# Varying an antibody against a winged helix-turn-helix protein

The target, a winged helix-turn-helix domain-containing protein from Solirubrobacterales: MTVPTDAESPYGRPARDRTVLQALVDEPGATLEQLAAATGIAARVLAPTLWRLEEERRVVHEAHRWFATEE

The starting antibody Fv: VH: EVQLVQSGAEVKKPGESLKISCKGSGYDFTSSYIGWVRQMPGKGLEWMGVINPYLGFTRYSPSFQGQVTISADKSISTAYLQWSSLKASDTAMYYCARATVVRHGGYYHYIYDVWGKGTTVTVSS VL: QSVLTQPPSASGTPGQRVTISCSGSSSNFSSDDLYWYQQLPGTAPKLFIYRGDIRLSGVPDRFSGSKSGTSASLAISGLRSEDEADYYCAARGSGSFSYVFGTGTKVTVL

A model of the two together, with the target as the first chain:
């Protein structure tokens, strides 16, 4: 039995990115802890995900609150 | 008032280590990034890199990757720039600056809005 | 690496208009992510303009930015002796954390 790669999994990087971005569309200004609760994604996974999304200009943060930059 | 207070001037010899500091006050230090900028005597500004002091992640300019270490201790609101072995060519002014987000026209911009006064580092035999 | 090219110097007499160009040579340059900094002698840089043409609060309106594609300019109208400084453009690349300063322009008031 093979484990799907991130590109092929509904829980891989692209799906996780969409889940996080949608959560920020639904609740702009969520903290890391609020995102963890809303998405079910552990904070230790969310932190590097948010850093990468911010580098990609897809999120920003101010005062520990995160915002999606896209419509 | 938001301030970045940098450590004092340093006179060092080649091969010595050095860690200079940048302490933020008047705001939540972990809410913004801290960047480092070098200015060699009589030369222009060079962006060295940036740290997210809340998450601990860093990004370096390719020119400085592996040459310096940027770090932070959020418990004392302080960012650091560190060399393991100084060279004479490290002689320069070093600024820290706070990067913050502004919005205009639906777009977000990271700007360096608050700067420290700089730390002069002189490396000579 | 991206290079933001500026003239090394510019000069004028009091009351004149001085223009400083900034041009990028790569796809990472965008005038929407362009900034202008003033550095007075012996001091830290100070941000004057972001997004190519938006002045920060407290910046005199005789400073204006303009932008077109991969180039931008800073104009100083009504030049004053206190405007004698180094001026740097800066840009963000395609990623949020990349930052590049231009080569710098020394403005002299004659």
């Amino acid at each position: 039995m093979t484990v799907p790669t991130d590109a092929e999994s509904p829980y891989g990087r692209p799906a996780r990115d969409r889940t996080v971005l949608q959560a920020l569309v639904d609740e702009p200004g969520a903290t890391l802890e609020q995102l963890a609760a809303a998405t079910g994604i552990a904070a230790r996974v969310l932190a590097p995900t948010l850093w990468r999304l911010e580098e990609e200009r897809r999120v920003v943060h101010e005062a520990h609150r995160w915002f999606a930059t896209e419509e | 008032e938001v301030q970045l207070v940098q450590s004092g001037a340093e006179v060092k010899k080649p091969g010595e280590s050095l860690k200079i500091s940048c302490k933020g006050s008047g705001y939540d230090f972990t809410s913004s990034y801290i960047g480092w900028v070098r200015q060699m005597p009589g030369k222009g500004l060079e962006w060295m890199g940036v740290i997210n002091p809340y998450l601990g992640f860093t990004r370096y300019s390719p020119s400085f990757q592996g040459q310096v270490t940027i770090s932070a201790d959020k418990s004392i609101s302080t960012a650091y720039l560190q060399w393991s072995s100084l060279k004479a060519s490290d002689t320069a002014m070093y600024y820290c600056a706070r990067a913050t987000v502004v919005r205009h026209g639906g777009y977000y911009h990271y700007i360096y809005d608050v700067w420290g006064k700089g730390t002069t580092v002189t490396v000579s035999s | 690496q991206s290079v933001l090219t500026q003239p090394p110097s510019a000069s004028g007499t009091p009351g004149q208009r001085v223009t400083i160009s900034c041009s990028g040579s790569s796809s990472n340059f965008s005038s929407d992510d362009l900034y202008w900094y003033q550095q007075l002698p012996g001091t830290a840089p100070k941000l004057f303009i972001y997004r190519g043409d938006i002045r920060l609060s407290g910046v005199p309106d005789r400073f204006s930015g303009s932008k077109s594609g991969t180039s931008a300019s800073l104009a100083i109208s009504g030049l004053r002796s206190e405007d004698e400084a180094d001026y740097y453009c800066a840009a963000r690349g395609s990623g949020s954390f990349s930052y590049v300063f231009g080569t710098g322009t020394k403005v002299t008031v004659l």

The site combined a helical face (Ala47, Pro48, Trp51, Glu54 and Glu55), the loop residue Arg57, and a neighboring stretch of strand and loop that included Val60, His61 and His64. The antibody's heavy chain (HC) reached across most of it, while the light chain (LC) gathered around Glu54, Glu55 and Arg57.

Antibody residues carry an HC or LC label and are numbered sequentially along each chain; unlabeled residues belong to the target. Every structure and outcome here is a prediction, with no binding measurements behind it.

## 1. HC Arg59Tyr, LC Phe97His

This mutant outperformed the starting design in silico and became the best design so far. LC His97, in CDR-L3, kept the phenylalanine's contacts with Trp51, Glu54 and Glu55 and added hydrogen bonds to both glutamates. HC Tyr59, in CDR-H2, still lay against Glu55 but gave up the salt bridge. A polar ring plausibly suited this acidic patch, although neither substitution was tested alone.

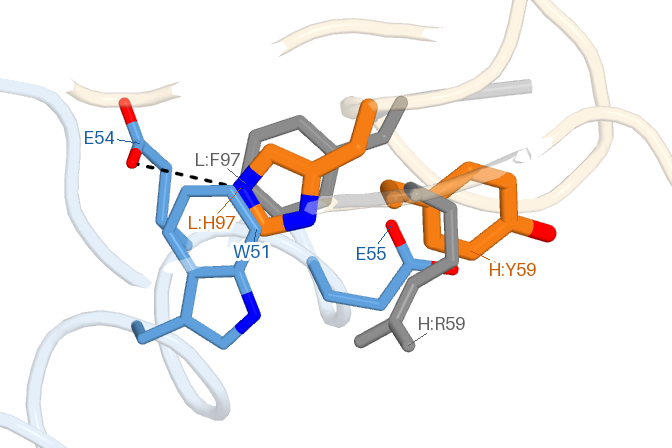
LC Phe97His and HC Arg59Tyr beside Trp51, Glu54 and Glu55, with old side chains gray, new ones orange and target residues blue. The close-ups each come from a single predicted structure, whose polar contacts are dashed; the discussion ignores those that don't recur across predictions.

## 2. HC Phe57Leu, LC Gly95Arg, LC Ser96Gly

The combination underperformed the best design so far by a wide margin in silico. HC Phe57, in CDR-H2, had covered Ala47, Pro48 and Trp51; leucine reached only Trp51. LC Arg95 gained a salt bridge to Glu55, but LC Gly96 lacked the serine's hydrogen bond to the Glu54 backbone, and LC His97 lost its bond to Glu54. The new charge pair apparently could not cover the losses.

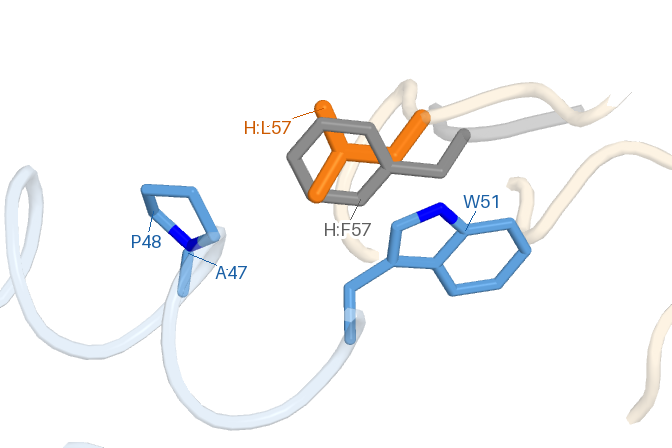
HC Phe57Leu with Ala47, Pro48 and Trp51.

## 3. HC Tyr59Gly, LC Gly95Val

In silico, this pair fell far short of the best design so far. Glycine removed the HC side chain resting on Glu55, and LC Val95 only grazed that residue. The backbones of LC Gly93 and LC Ser94 also lost their hydrogen bonds to Arg57, perhaps because a branched residue disturbed CDR-L3.

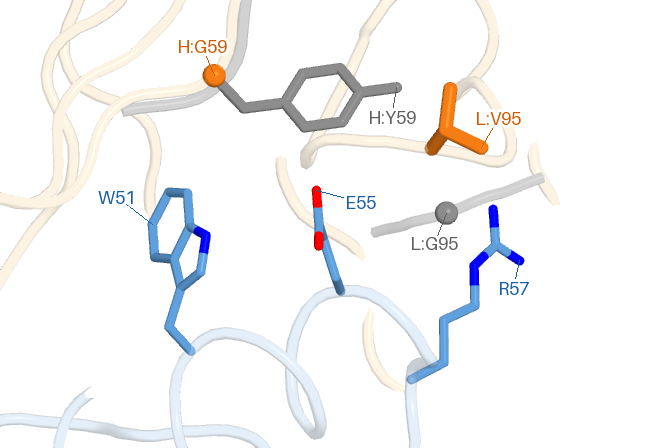
HC Tyr59Gly and LC Gly95Val near Trp51, Glu55 and Arg57.

## 4. HC Ser31Phe, LC Asp33Leu

The mutant underperformed badly in silico, and its placement on the target was uncertain. HC Ser31, in CDR-H1, had sat against Ala63, where a phenyl ring may have been too large. LC Asp33, in CDR-L1, had formed a salt bridge with Arg57 that leucine could not make.

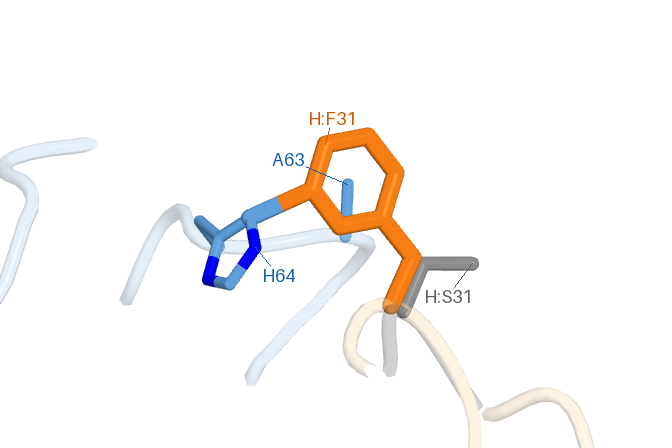
HC Ser31Phe beside Ala63 and His64.

## 5. HC Thr30Ile, HC Phe57Leu

These substitutions left the mutant far behind the best design so far in silico, with no dependable binding geometry. Isoleucine lacked the hydroxyl with which HC Thr30 could hydrogen-bond to His64, and leucine again replaced the ring over Ala47, Pro48 and Trp51. Either loss could have mattered.

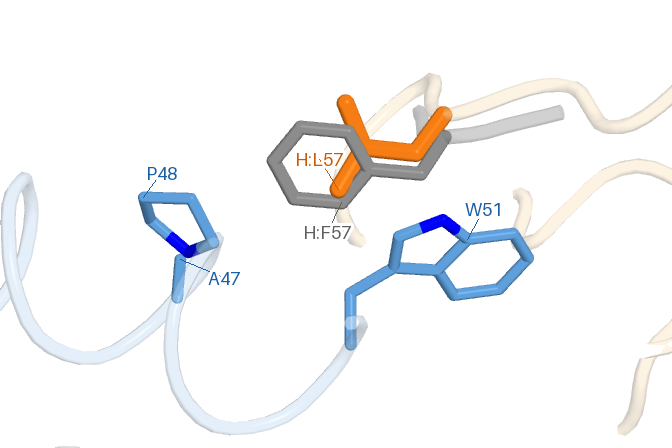
HC Phe57Leu, laid onto the earlier design's pose, with Ala47, Pro48 and Trp51.

## 6. HC Thr30Lys, HC Val101Ala

A large computed drop followed, and the complex could not be modelled reliably. Lysine can donate hydrogen bonds, but its long, charged side chain was probably a poor stand-in for threonine beside His64. HC Val101, in CDR-H3, had only brushed His61 and Glu62, so its contacts explained little.

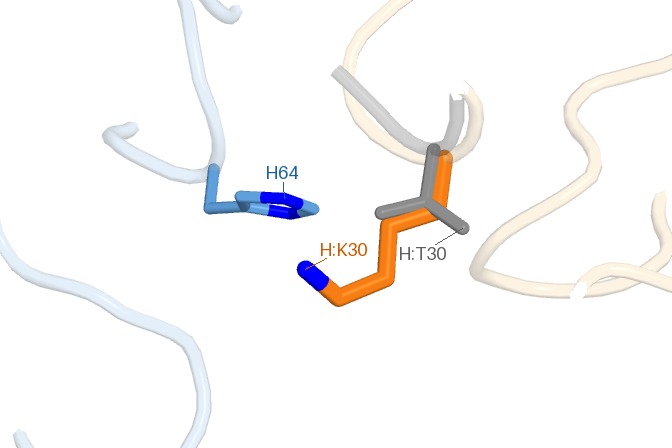
HC Thr30Lys next to His64, laid onto the earlier design's pose.

## 7. HC Tyr110Leu, LC Ser31Asp, LC Ser96Arg

The triple mutant heavily underperformed in silico and had no trustworthy docked position. HC Tyr110, in CDR-H3, had touched Val60 while hydrogen-bonding to Glu54 and the His61 backbone, bonds unavailable to a leucine side chain. Arginine may have crowded the spot where LC Ser96 met the backbone of Glu54 and Glu55. LC Ser31 had made no lasting contact.

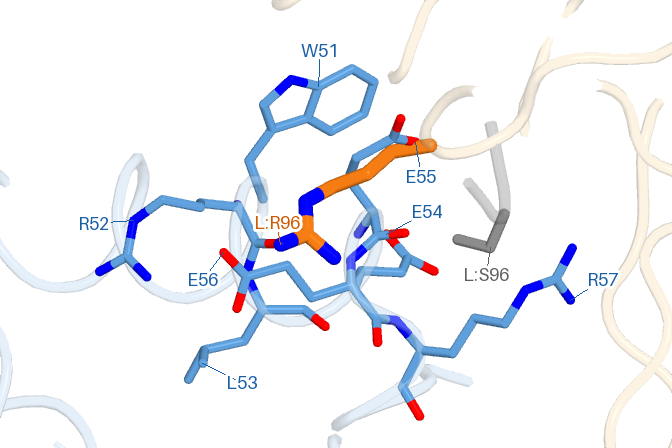
LC Ser96Arg, laid onto the earlier design's pose, along the stretch from Trp51 to Arg57.

## 8. HC Tyr54Phe, HC Leu55Ile

Though conservative, these CDR-H2 substitutions underperformed sharply in silico. HC Phe54 lay against His64 as the tyrosine had. HC Ile55 touched Trp51 instead of the leucine's partner, Trp66, and HC Ser31 lost contact with Ala63. The missing hydroxyl or the altered branching may have shifted the loops, but the contacts did not explain so large a drop.

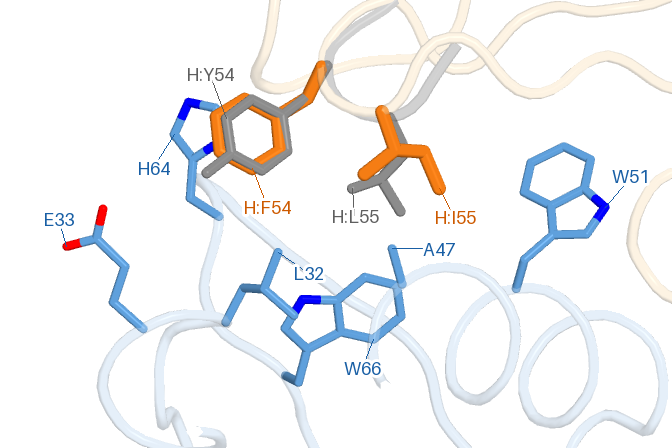
HC Leu55Ile and HC Tyr54Phe among Leu32, Ala47, Trp51, His64 and Trp66.

## 9. HC Phe57Leu, LC His97Asn

This mutant also came out far below the best design so far in silico, and its orientation was unresolved. Asparagine retained hydrogen-bonding groups for Glu54 and Glu55 but offered no ring to set against Trp51. With HC Phe57 replaced too, the tryptophan would have lost aromatic partners from both chains.

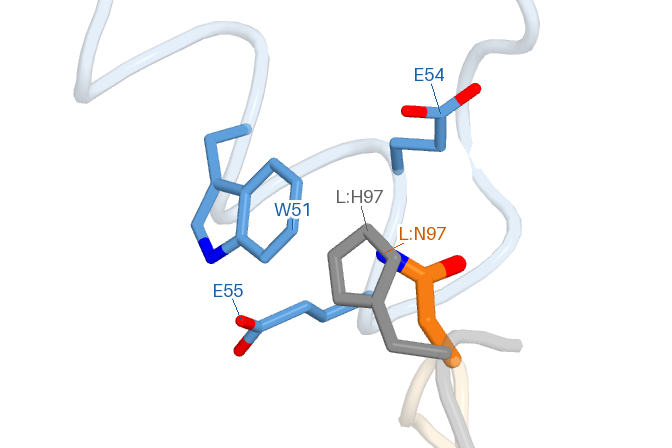
LC His97Asn with Trp51, Glu54 and Glu55.

## 10. HC Phe57Asn, HC Tyr110Ile, LC Ser94Gly

Together these underperformed severely in silico, yielding no credible model of the complex. Asparagine was small and polar for the largely nonpolar patch under HC Phe57, while isoleucine could not reproduce the hydrogen bonds of HC Tyr110. LC Ser94 had bonded to Arg57 through its backbone, which glycine could in principle still do.

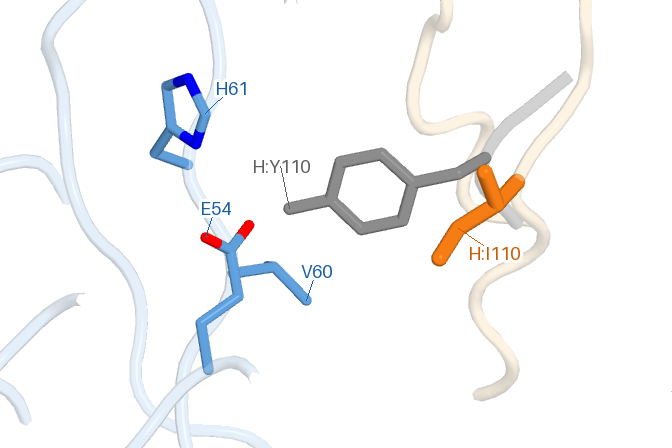
HC Tyr110Ile, laid onto the earlier design's pose, near Glu54, Val60 and His61.

## 11. HC Leu55Val, HC Phe57Val, HC Val101Asn

The computed result was far poorer than the best design so far, with the antibody's position left in doubt. The valines shortened the CDR-H2 side chains that had reached Trp66 and the Ala47, Pro48 and Trp51 patch, probably leaving gaps. Any effect of asparagine at the lightly engaged HC position 101 could not be separated out.

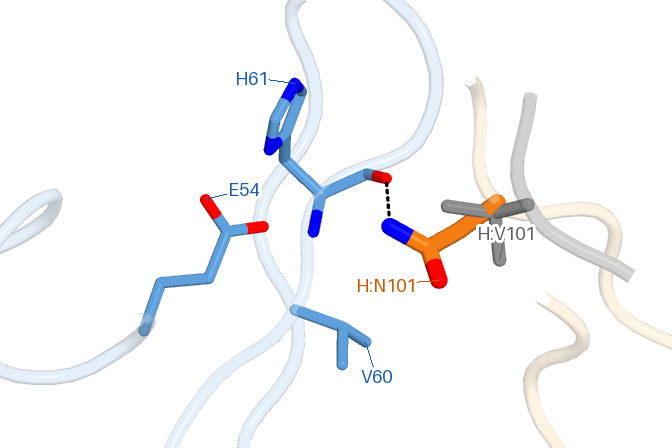
HC Val101Asn near Glu54, Val60 and His61.

## 12. HC Tyr108Glu, LC His97Tyr

Here too the mutant greatly underperformed in silico, and no reliable arrangement emerged. Glutamate put a charge where the ring of HC Tyr108, in CDR-H3, had rested on nonpolar Val60. Tyrosine kept LC position 97 aromatic, but its greater length may have prevented histidine's hydrogen bonds to Glu54 and Glu55.

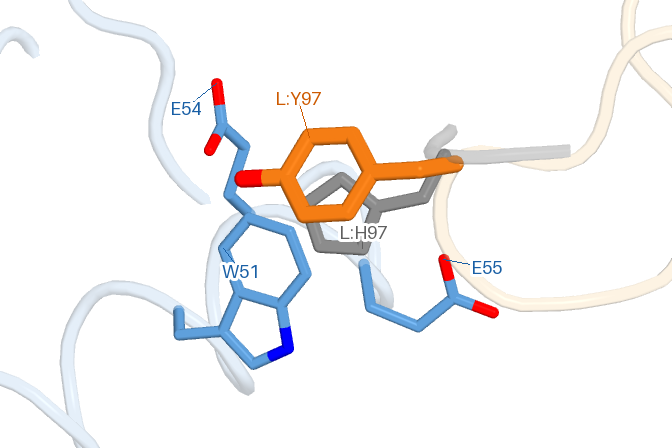
LC His97Tyr, laid onto the earlier design's pose, with Trp51, Glu54 and Glu55.

## 13. HC Tyr54Gln, HC Leu55Phe

This pair outperformed the best design so far in silico and was carried forward. HC Gln54 formed a hydrogen bond to His64, which tyrosine had simply leaned against. HC Phe55 settled onto Leu32 and Ala47 instead of Trp66, and HC Ser31 gained contact with His64. Compared with mutant 8, an amide beside the histidine and a larger ring on the nonpolar patch seemed a better match, though their separate contributions were unknown.

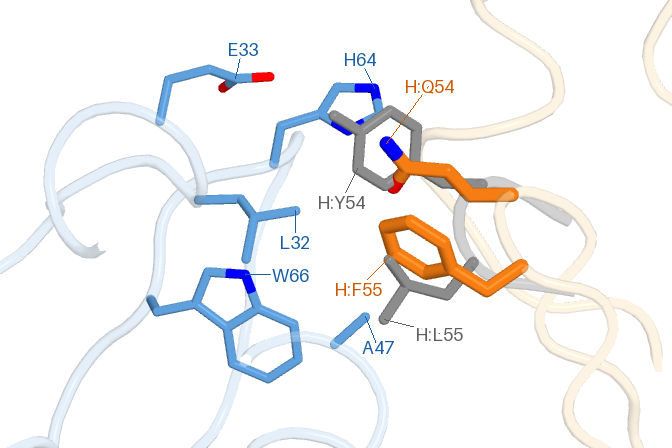
HC Leu55Phe and HC Tyr54Gln with Leu32, Ala47, His64 and Trp66.

## 14. HC Tyr59Arg, HC Ala99Ile, LC Ser98Thr

The mutant outperformed its parent in silico, taking over as the best design so far. Returning to arginine at HC position 59 restored the salt bridge to Glu55, now alongside LC His97. That suggested mutant 1 had improved despite losing it. However, HC Ile99 and LC Thr98 may have helped indirectly: like their predecessors, the first had no persistent target contact and the second only skimmed Glu55.

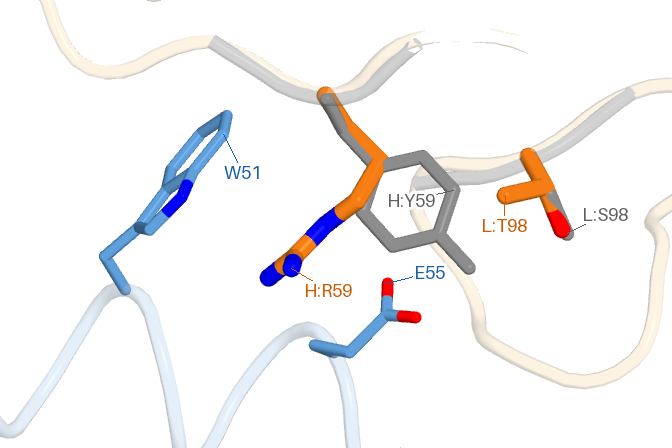
HC Tyr59Arg and LC Ser98Thr near Trp51 and Glu55.

## 15. HC Ser31Gly, HC Tyr110Leu

These substitutions underperformed the best design so far in silico. HC Ser31 had nestled against Ala63 and His64, with a backbone hydrogen bond to Ala63; glycine made only a backbone bond to His64. HC Leu110 held none of the tyrosine's contacts with Glu54, Val60 or His61. LC Ser96 gained contact with Glu55 and Arg57, apparently too little to compensate.

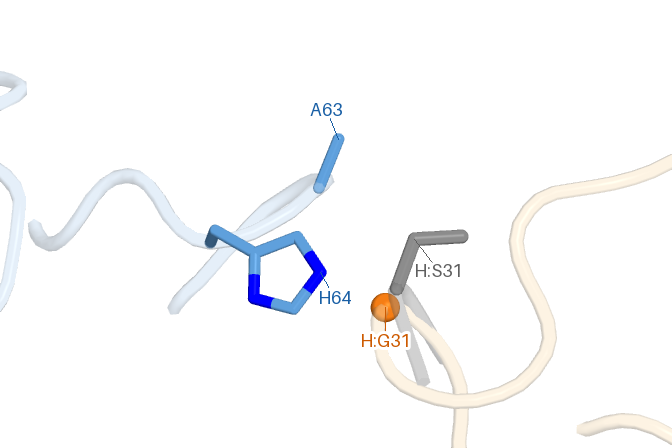
HC Ser31Gly beside Ala63 and His64.

## 16. HC Ser31Leu, HC Thr58Ile, HC Tyr110His

In silico, this mutant trailed the best design so far by a long way. HC Leu31 still touched Ala63 and His64 but lost the backbone bond. HC His110 scarcely reached Glu54, suggesting that a shorter polar ring could not replace tyrosine. Hydrogen bonds from HC Asp28 to His64 and HC Tyr33 to His61 also disappeared. HC position 58 remained at the fringe of Trp51.

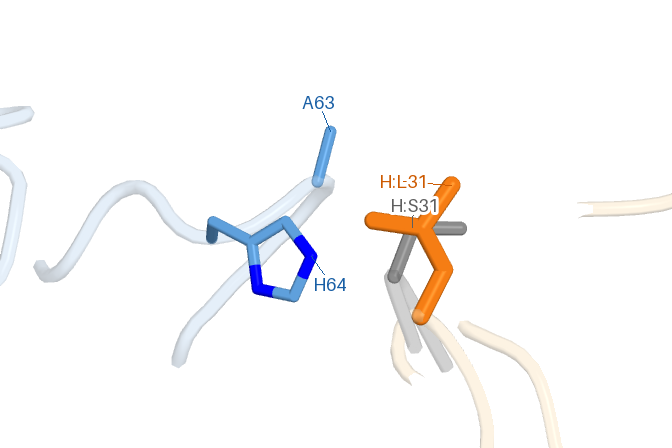
HC Ser31Leu with Ala63 and His64.

## 17. HC Asn52Val, HC Phe55Lys, HC Val101Leu

The mutant underperformed steeply in silico, without a convincing bound structure. Lysine brought a charge to the position facing nonpolar Leu32 and Ala47, a likely mismatch. Valine changed the shape and polarity of HC Asn52, which had adjoined Trp51. HC Val101 by now rested against Val60 and Glu62, where leucine may have been too bulky.

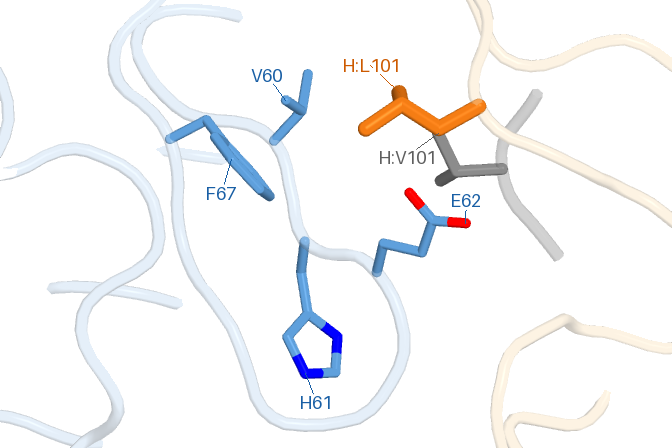
HC Val101Leu near Val60, His61, Glu62 and Phe67.

## What this target wants from a binder

The best design overall was mutant 14: VH: EVQLVQSGAEVKKPGESLKISCKGSGYDFTSSYIGWVRQMPGKGLEWMGVINPQFGFTRYSPSFQGQVTISADKSISTAYLQWSSLKASDTAMYYCARITVVRHGGYYHYIYDVWGKGTTVTVSS VL: QSVLTQPPSASGTPGQRVTISCSGSSSNFSSDDLYWYQQLPGTAPKLFIYRGDIRLSGVPDRFSGSKSGTSASLAISGLRSEDEADYYCAARGSGSHTYVFGTGTKVTVL

It far outperformed the starting design in silico and had a confidently predicted interface. It retained HC Tyr54Gln, HC Leu55Phe, HC Ala99Ile, LC Phe97His and LC Ser98Thr, with HC Arg59 restored.

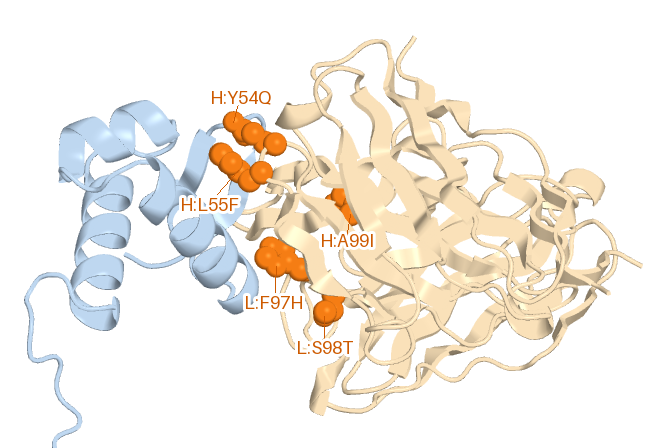
The whole final complex, with the target pale blue, the antibody pale orange and side chains that differ from the start as orange spheres.

Because substitutions always came in groups, preferences at single positions remained inferences. On the nonpolar surfaces, the predictions favored aromatic rings: HC Phe55 on Leu32 and Ala47, HC Phe57 across Ala47, Pro48 and Trp51, and HC Tyr108 on Val60 and Phe67.

Around Glu54, they favored rings that also form hydrogen bonds, namely LC His97, HC Tyr110 and the unvaried HC Tyr33. The best model paired Glu55 with HC Arg59 and Arg57 with LC Asp33, while little LC Ser96 bonded to the target's backbone. Near Ala63 and His64, it used polar side chains: HC Asp28, HC Thr30, HC Ser31 and HC Gln54.

The predictions argued against shrinking HC Phe57, replacing HC Tyr110, adding bulk at HC position 31 or to the small residues of CDR-L3 at LC positions 95 and 96, and placing charges against the nonpolar patches. They favored covering those patches with rings while giving the neighboring glutamates and His64 well-placed polar partners.